# An antibody Fv against a Pseudomonadota monooxygenase

This site on a monooxygenase from Pseudomonadota posed a problem of mixed chemistry. Its helices, loops and strands placed acidic and basic side chains beside nonpolar ones, and burying a charge without a partner can cost more than covering its greasy neighbours repays.

Target sequence: MHIVQINYRRPDMPKAEWEARYTDERARQFLDVPGLLWKIWLDGEEERLAGGIYLFADRASAEAYAGGPIVARMQANPDFAEVSVRVFAVRRRMSEITRAPIDFDRLAAE

Starting Fv: VH: QVQLVQSGAEVKKPGSSVKVSCKASGGTFKIYSFSWVRQAPGQGLEYLGWIFLVNLKTKYNEKFKGRVTITADKSTSTAYMELSSLRSEDTAVYYCARDLNWNFVYDGGEIYWGQGTMVTVSS VL: DVVMTQSPLSLPVTLGQPASISCRSSQSLVDFFDYTDLYWFQQRPGQSPRRLIYKVSDRDSGVPDRFSGSGSGTDFTLKISRVEAEDVGVYYCMQGFPSPHTFGQGTKLEIK

This is the structural model for those sequences.
Amino acid sequence: MHIVQINYRRPDMPKAEWEARYTDERARQFLDVPGLLWKIWLDGEEERLAGGIYLFADRASAEAYAGGPIVARMQANPDFAEVSVRVFAVRRRMSEITRAPIDFDRLAAE
Amino acid sequence: QVQLVQSGAEVKKPGSSVKVSCKASGGTFKIYSFSWVRQAPGQGLEYLGWIFLVNLKTKYNEKFKGRVTITADKSTSTAYMELSSLRSEDTAVYYCARDLNWNFVYDGGEIYWGQGTMVTVSS
Amino acid sequence: DVVMTQSPLSLPVTLGQPASISCRSSQSLVDFFDYTDLYWFQQRPGQSPRRLIYKVSDRDSGVPDRFSGSGSGTDFTLKISRVEAEDVGVYYCMQGFPSPHTFGQGTKLEIK
Repeated sequence: MHIVQINYRRPDMPKAEWEARYTDERARQFLDVPGLLWKIWLDGEEERLAGGIYLFADRASAEAYAGGPIVARMQANPDFAEVSVRVFAVRRRMSEITRAPIDFDRLAAE
Repeated sequence: QVQLVQSGAEVKKPGSSVKVSCKASGGTFKIYSFSWVRQAPGQGLEYLGWIFLVNLKTKYNEKFKGRVTITADKSTSTAYMELSSLRSEDTAVYYCARDLNWNFVYDGGEIYWGQGTMVTVSS
Repeated sequence: DVVMTQSPLSLPVTLGQPASISCRSSQSLVDFFDYTDLYWFQQRPGQSPRRLIYKVSDRDSGVPDRFSGSGSGTDFTLKISRVEAEDVGVYYCMQGFPSPHTFGQGTKLEIK
């Protein structure tokens, strides 16, 4: 299992205007991302920071997303500054000890 | 250069099933999916569903869910579309296409289509 | 499902004259990152579809600059500044944002 970590500086606009873009329909778009198991959406609150933590079934899916069209759209939009995209393998044992919400046995069944 | 080659035309009776294949050859791919689209004679294009080859996950147009099954063989780069309980209105040319959204960044935005497979449903 | 509505469905055009095709979606196609998944395809007689335009207005490789796309939100337009004989065929818009992807009904362009 692999994590994609994405952080960026959100567009310079009033916070309430930014918050309006978080709709159920836009979140459902990510249900079509191949190999994505879940996404945690991040709010920098008073900071102009936002991002996501993405759990993928395997490295190939994580790398496909990181170099894929959704990330490319974000990187090409000048209103989204300081975009950081990083891919990590998940350390299973340490993550299990600290009760990470990850079903490590899911890939064993596939 | 990438080529998508589909299986040959089929004539089927109502109530039967058809399975169409789509084999990708040529080029180098890291990640791709296959989409299936059909076109009834004199009609427009209609999306059926797709499969992602990395993990074989599928997504179907709800209109066809329960009748359409999309599968793939990663070792042969071949996708399959099976449509069951055929009706006369299922008479169409069936196209496979390489992913319309996911791969255009890797391949400079090119979409590859198969040549089409005519499926005729008649008694 | 998102309904894509094209107008007109039949478009006879004199050679060298402009053509305009409208496409309207039943809901906004703008995603979280301000990207709009709207495509235009051309299907010449007896051929598989070919992509002309992606991201509302970006021409695919090898597409002549007489083809242009525009629009936002729910209303989109394909324009051909000067129609040529090779432009005969059926034109489809498609949305790729919410699943399933859906096509407009098609616009048949003919030389009159």

Residues were numbered sequentially along each chain, not by an antibody scheme. All structures and effects on binding came from computational prediction, not from experiments. Each mutant was built on the best design so far, called the reference, and compared with it.

## The light-chain CDR-L1 loop

The predicted binding change for light-chain D31T was a large decrease. The aspartate had formed a salt bridge with target R73, and the mutant could not be placed reliably on the target. Threonine is polar but neutral, which suggested that the charge mattered.

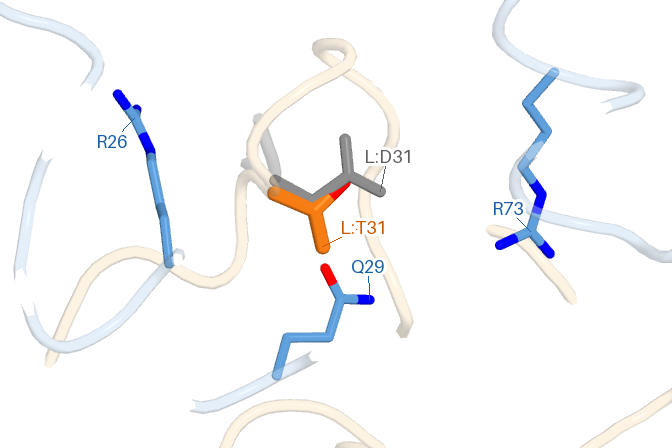
Light-chain D31T near target R26, Q29 and R73, with the old side chain gray, the new one orange and target residues blue. Throughout, dashed lines are the polar contacts of just the one model drawn; the text follows the consensus of the predictions, so the two can differ.

Light-chain F33L read as a large loss in predicted affinity. The phenylalanine had rested against target Y8, I70, M74 and F80, with a backbone hydrogen bond to N77. No dependable pose emerged with leucine, which may have been too small to fill this nonpolar pocket. The starting design remained the reference.

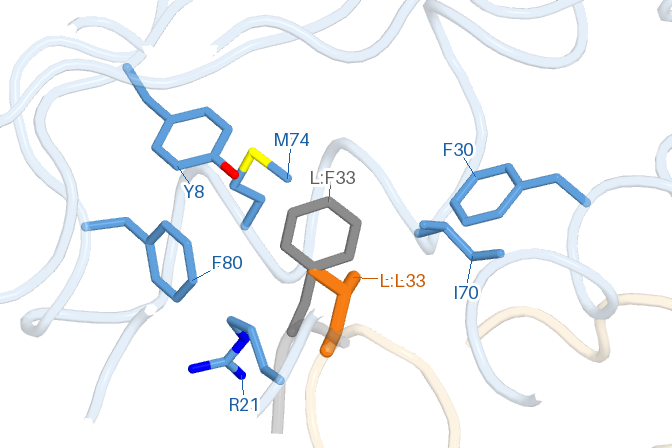
Light-chain F33L among target Y8, F30, I70, M74 and F80.

## CDR-H2 and the light-chain contacts

The modelled consequence of heavy-chain K57F was greatly strengthened binding. Lysine had made no lasting contact, whereas phenylalanine lay against D32 and P34 in a target loop. Aromatic faces pack well on proline rings, a likely source of the gain, although contacts also shifted in CDR-H3 and CDR-L1. This mutant became the reference.

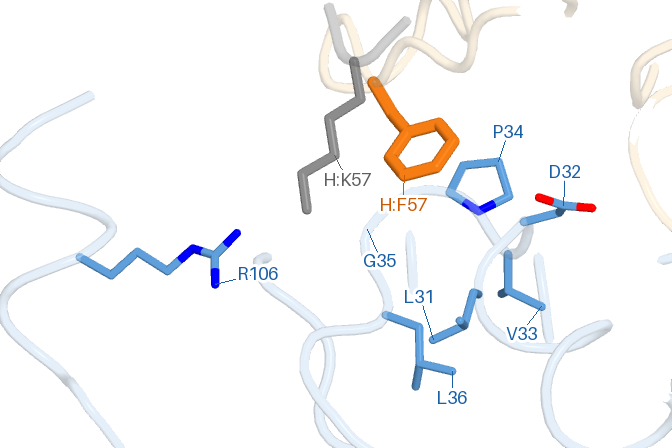
Heavy-chain K57F beside the target stretch from L31 to L36.

Once light-chain D34G, D37N and F97L were made, the predicted interaction was undermined. Glycine gave up a salt bridge to target R21 and a hydrogen bond to N77, though it also removed a like charge near D79. Asparagine reduced the salt bridge with target R73 to a hydrogen bond. In CDR-L3, leucine kept target Q29 but lost E25 and R26. Any of these could have contributed, and none of the edits was kept.

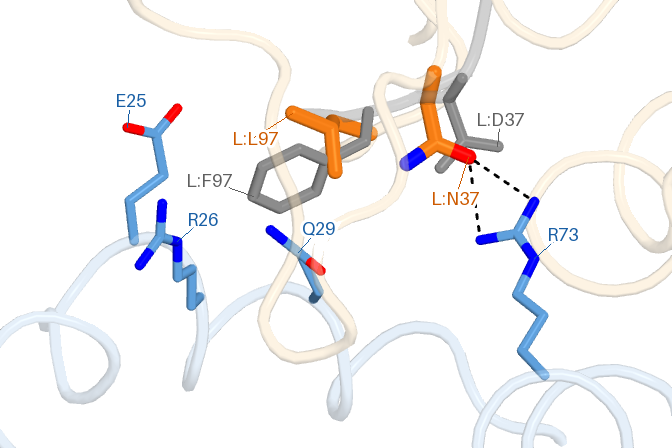
Light-chain F97L and D37N with target E25, R26, Q29 and R73.

Light-chain F33K appeared to impair modelled binding severely. In the reference, the ring sat among target F30, I70, R73, M74 and F80, while the mutant had no trustworthy placement. Lysine would presumably have brought a positive charge into a mostly nonpolar pocket bordered by arginine.

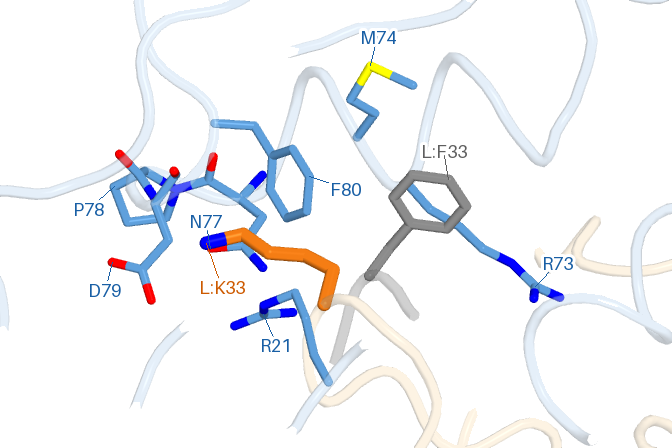
Light-chain F33K, laid onto the reference pose, near target R73, M74, N77 and F80.

For heavy-chain F57V, the computed change in binding was a steep decrease. Phenylalanine had covered target D32 and P34, and with valine the binding mode became uncertain. Hydrophobicity alone seemed insufficient, perhaps because a short, branched side chain could not reach the loop.

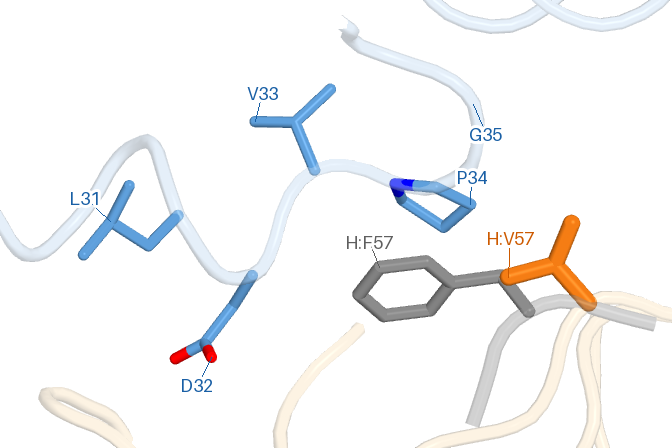
Heavy-chain F57V beside target D32, V33 and P34.

The reading on heavy-chain V54Y was a loss in predicted affinity. Tyrosine kept valine's contact with target A60 and added A64. In CDR-H3, heavy-chain N101 gained target P69 while heavy-chain W102 lost target V33. The larger ring may have disturbed the fit nearby, but the contacts did not clearly explain the loss.

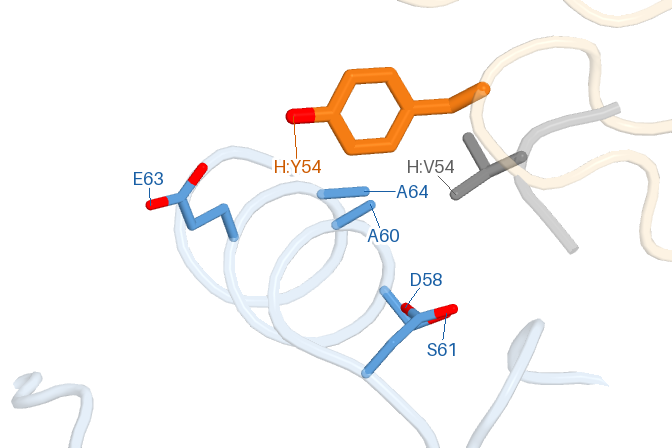
Heavy-chain V54Y near target D58, A60, S61 and A64.

The expected consequence of heavy-chain F57T and N101H with light-chain F97W was weakened binding. Threonine left target D32 and P34 and only grazed G35, histidine lost a marginal contact with target P69, and tryptophan retained target E25, R26 and Q29. Light-chain F33 also lost target F30 and R73. Removal of the heavy-chain ring was a plausible cause, though this mutant did not separate the edits.

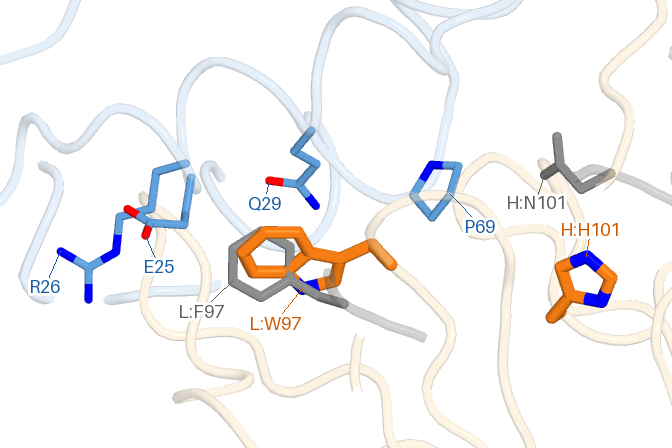
Light-chain F97W and heavy-chain N101H with target E25, R26, Q29 and P69.

With heavy-chain K59W in place, the modelled interaction was weakened. The lysine's salt bridge to target D32 became a hydrogen bond. New contacts formed elsewhere, but heavy-chain W102 came away from target V33, P34 and Y65. Both the missing charge and the added bulk may have hurt. The reference still carried only heavy-chain K57F.

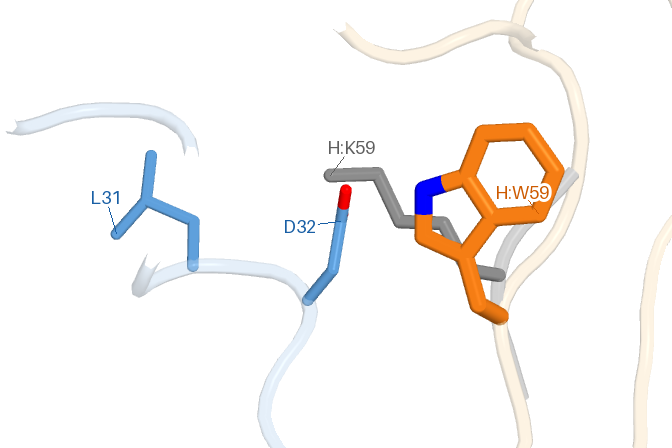
Heavy-chain K59W beside target L31 and D32.

## CDR-L1, CDR-L3 and the neighbouring CDR-H3

Heavy-chain N101V with light-chain D31W and F33I appeared to impair predicted binding greatly. The asparagine had only brushed target P69, but the aspartate had engaged target Q29 and R73, and the phenylalanine had occupied the nonpolar pocket. The mutant yielded no reliable complex. Both light-chain positions had already proved sensitive on their own, making them the likelier causes.

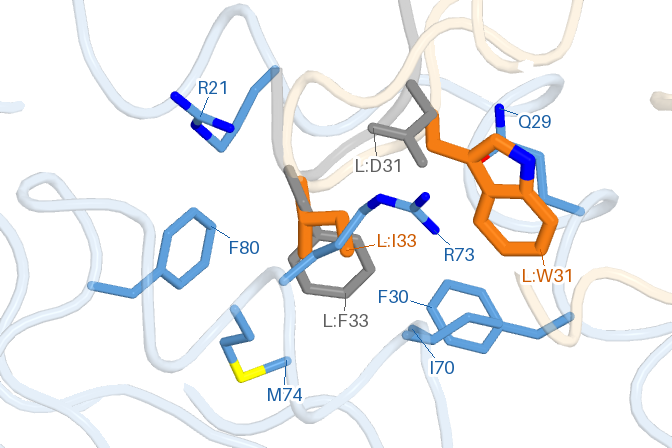
Light-chain F33I and D31W among target Q29, F30, I70, R73, M74 and F80.

The predicted binding change for light-chain D31L was a large decrease. Aspartate had hydrogen-bonded to target Q29 and paired with R73. Leucine, similar in shape, could do neither, and the pose was left unresolved. Together with the threonine mutant, this pointed to a need for the carboxylate.

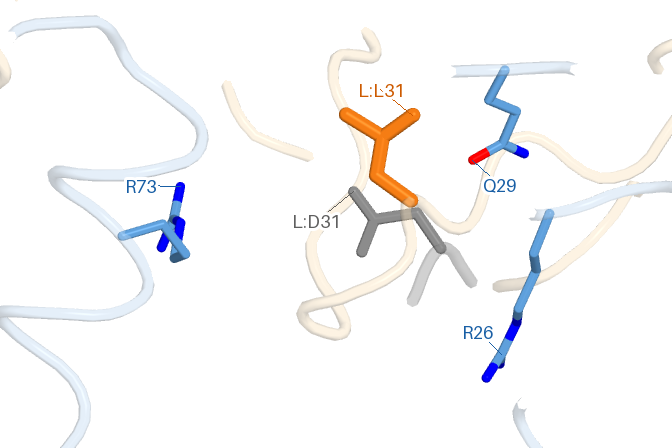
Light-chain D31L near target R26, Q29 and R73.

Light-chain P98L read as a gain in predicted affinity. Proline in CDR-L3 had contacted only target E25, whereas leucine reached E25, R28 and Q29 along the helix. These polar residues have nonpolar stems, which leucine probably covered more fully. Elsewhere, heavy-chain F104 regained target P69 and heavy-chain W102 lost target Y65. The edit joined heavy-chain K57F in the reference.

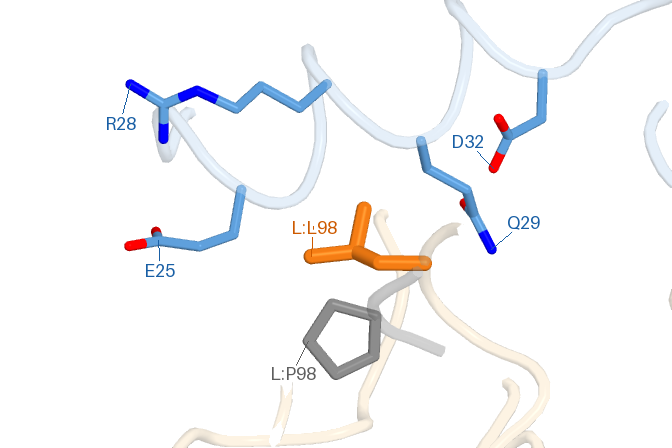
Light-chain P98L beside target E25, R28, Q29 and D32.

The computed consequence of heavy-chain Y106F with light-chain F32V and F97L was much weaker binding. Light-chain F32 had nestled among target R21, Y22, R26, W41 and F80, and light-chain F97 had lain along target E25, R26 and Q29. The tyrosine had scarcely met target P69. Shrinking both light-chain rings seemed the likeliest cause, but with combined edits and no credible pose, this remained an inference.

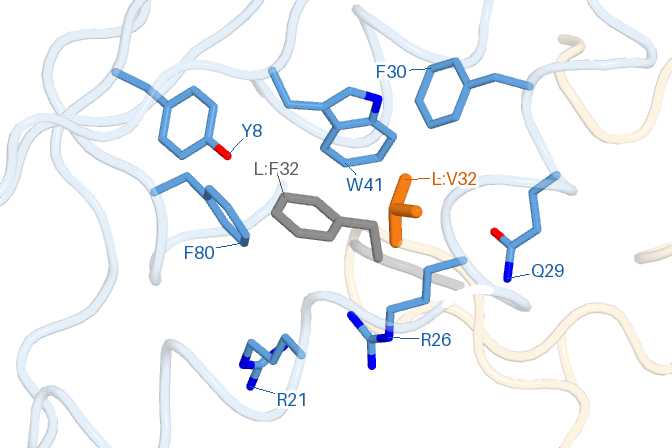
Light-chain F32V among target R21, R26, W41 and F80.

## The heavy-chain loops

Once heavy-chain I31Y, L53N and D99G were made, the predicted interaction was strengthened. None of the original residues had held a stable contact. The new tyrosine in CDR-H1 leaned on target A64, while the other two positions stayed off the target. Heavy-chain N101 settled against target P69 as heavy-chain F104 left it, and light-chain Y35 gained a hydrogen bond to the backbone of target R73. Added packing or altered loop shape could have helped, so no single edit earned the credit. All three entered the reference.

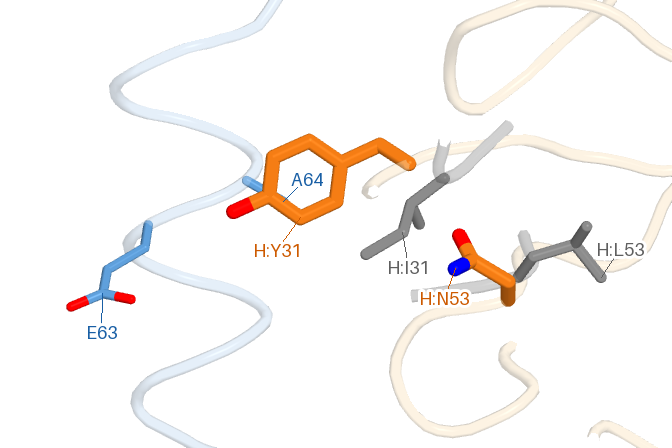
Heavy-chain I31Y and L53N with target E63 and A64.

Heavy-chain Y106D appeared to have no real effect on modelled binding. The CDR-H3 tyrosine had by now come to rest on target P69, and aspartate made no persistent contact. Light-chain S99 also lost its hydrogen bond to target D32. Those contacts seemed dispensable here, and the reference was left unchanged.

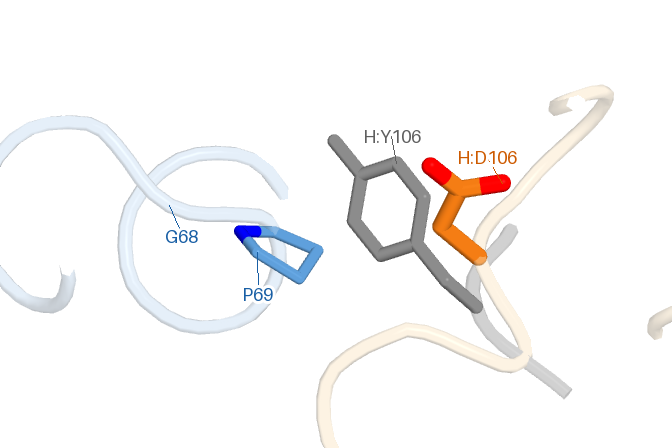
Heavy-chain Y106D near target G68 and P69.

For heavy-chain F52R, F57N and Y106T, the predicted change in binding was a large decrease. Arginine exchanged packing on target P34 and A64 for contact with D32 and hydrogen bonds to the backbone of L31 and L36. Asparagine lost target P34, and threonine lost target P69. The Fv shifted, and heavy-chain Y31, W50 and V54 lost their packing too. Stripping aromatic rings from around target P34 probably cost more than the new bonds returned.

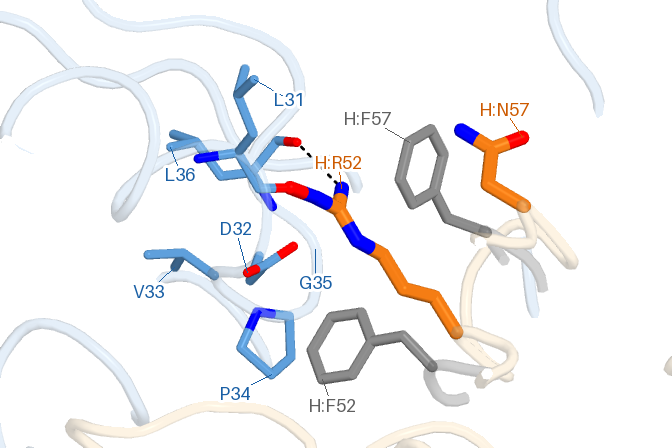
Heavy-chain F52R and F57N near target L31, D32, P34 and L36, with the reference laid onto the mutant's pose.

The reading on heavy-chain D107I was a loss in predicted affinity. The CDR-H3 aspartate had formed a salt bridge with target R73, and isoleucine found no steady partner. Heavy-chain Y106 also left target P69, and light-chain Y35 lost its bond to the target R73 backbone. A contact gained between light-chain L98 and target Q29 apparently did not compensate, and the edit was dropped.

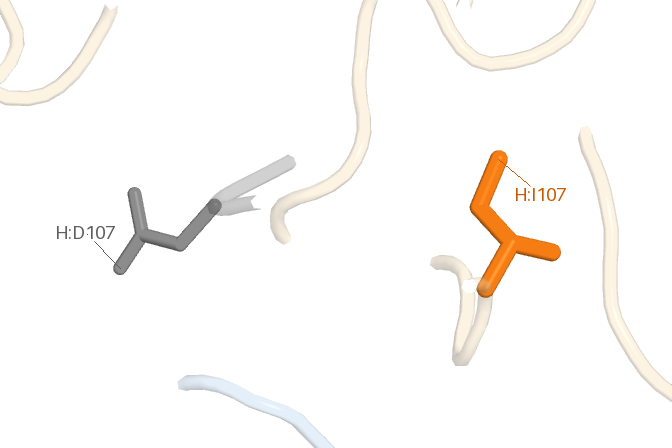
Heavy-chain D107I, with the reference laid onto the mutant's pose and no target residue near enough to draw.

## The whole interface

The best design carried heavy-chain I31Y, L53N, K57F and D99G with light-chain P98L. It was predicted to bind far better than the start, and its interface was modelled with confidence.

Final Fv: VH: QVQLVQSGAEVKKPGSSVKVSCKASGGTFKYYSFSWVRQAPGQGLEYLGWIFNVNLFTKYNEKFKGRVTITADKSTSTAYMELSSLRSEDTAVYYCARGLNWNFVYDGGEIYWGQGTMVTVSS VL: DVVMTQSPLSLPVTLGQPASISCRSSQSLVDFFDYTDLYWFQQRPGQSPRRLIYKVSDRDSGVPDRFSGSGSGTDFTLKISRVEAEDVGVYYCMQGFLSPHTFGQGTKLEIK

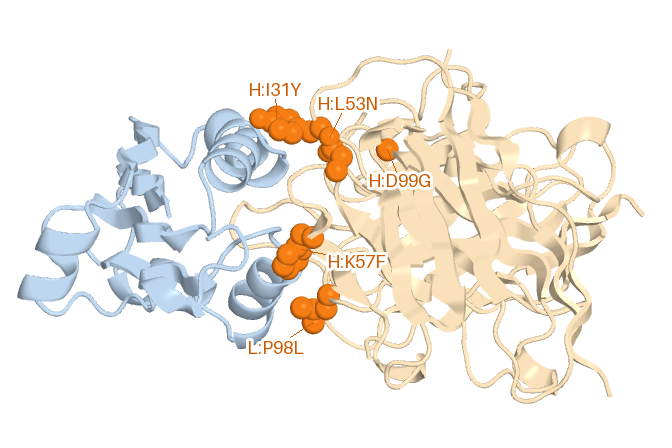
The final complex, with the target pale blue, the binder pale orange and side chains that differ from the start as orange spheres.

The predictions favored aromatic rings on two nonpolar patches. Light-chain F33 filled the pocket of target F30, I70, M74 and F80, with light-chain F32 alongside, while heavy-chain W50, F52, F57 and W102 surrounded target P34. Of these, only light-chain F33 and heavy-chain F57 were tested by single edits. Leucine was preferred to proline at light-chain position 98, and valine to tyrosine at heavy-chain position 54.

They also favored matched charges: light-chain D31 and heavy-chain D107, probably aided by light-chain D37, against target R73, and heavy-chain K59 against target D32. Heavy-chain position 106 tolerated aspartate. The edits to avoid were those that swapped the central rings for smaller or charged side chains, or traded a salt bridge for a neutral residue, even one that brought new contacts.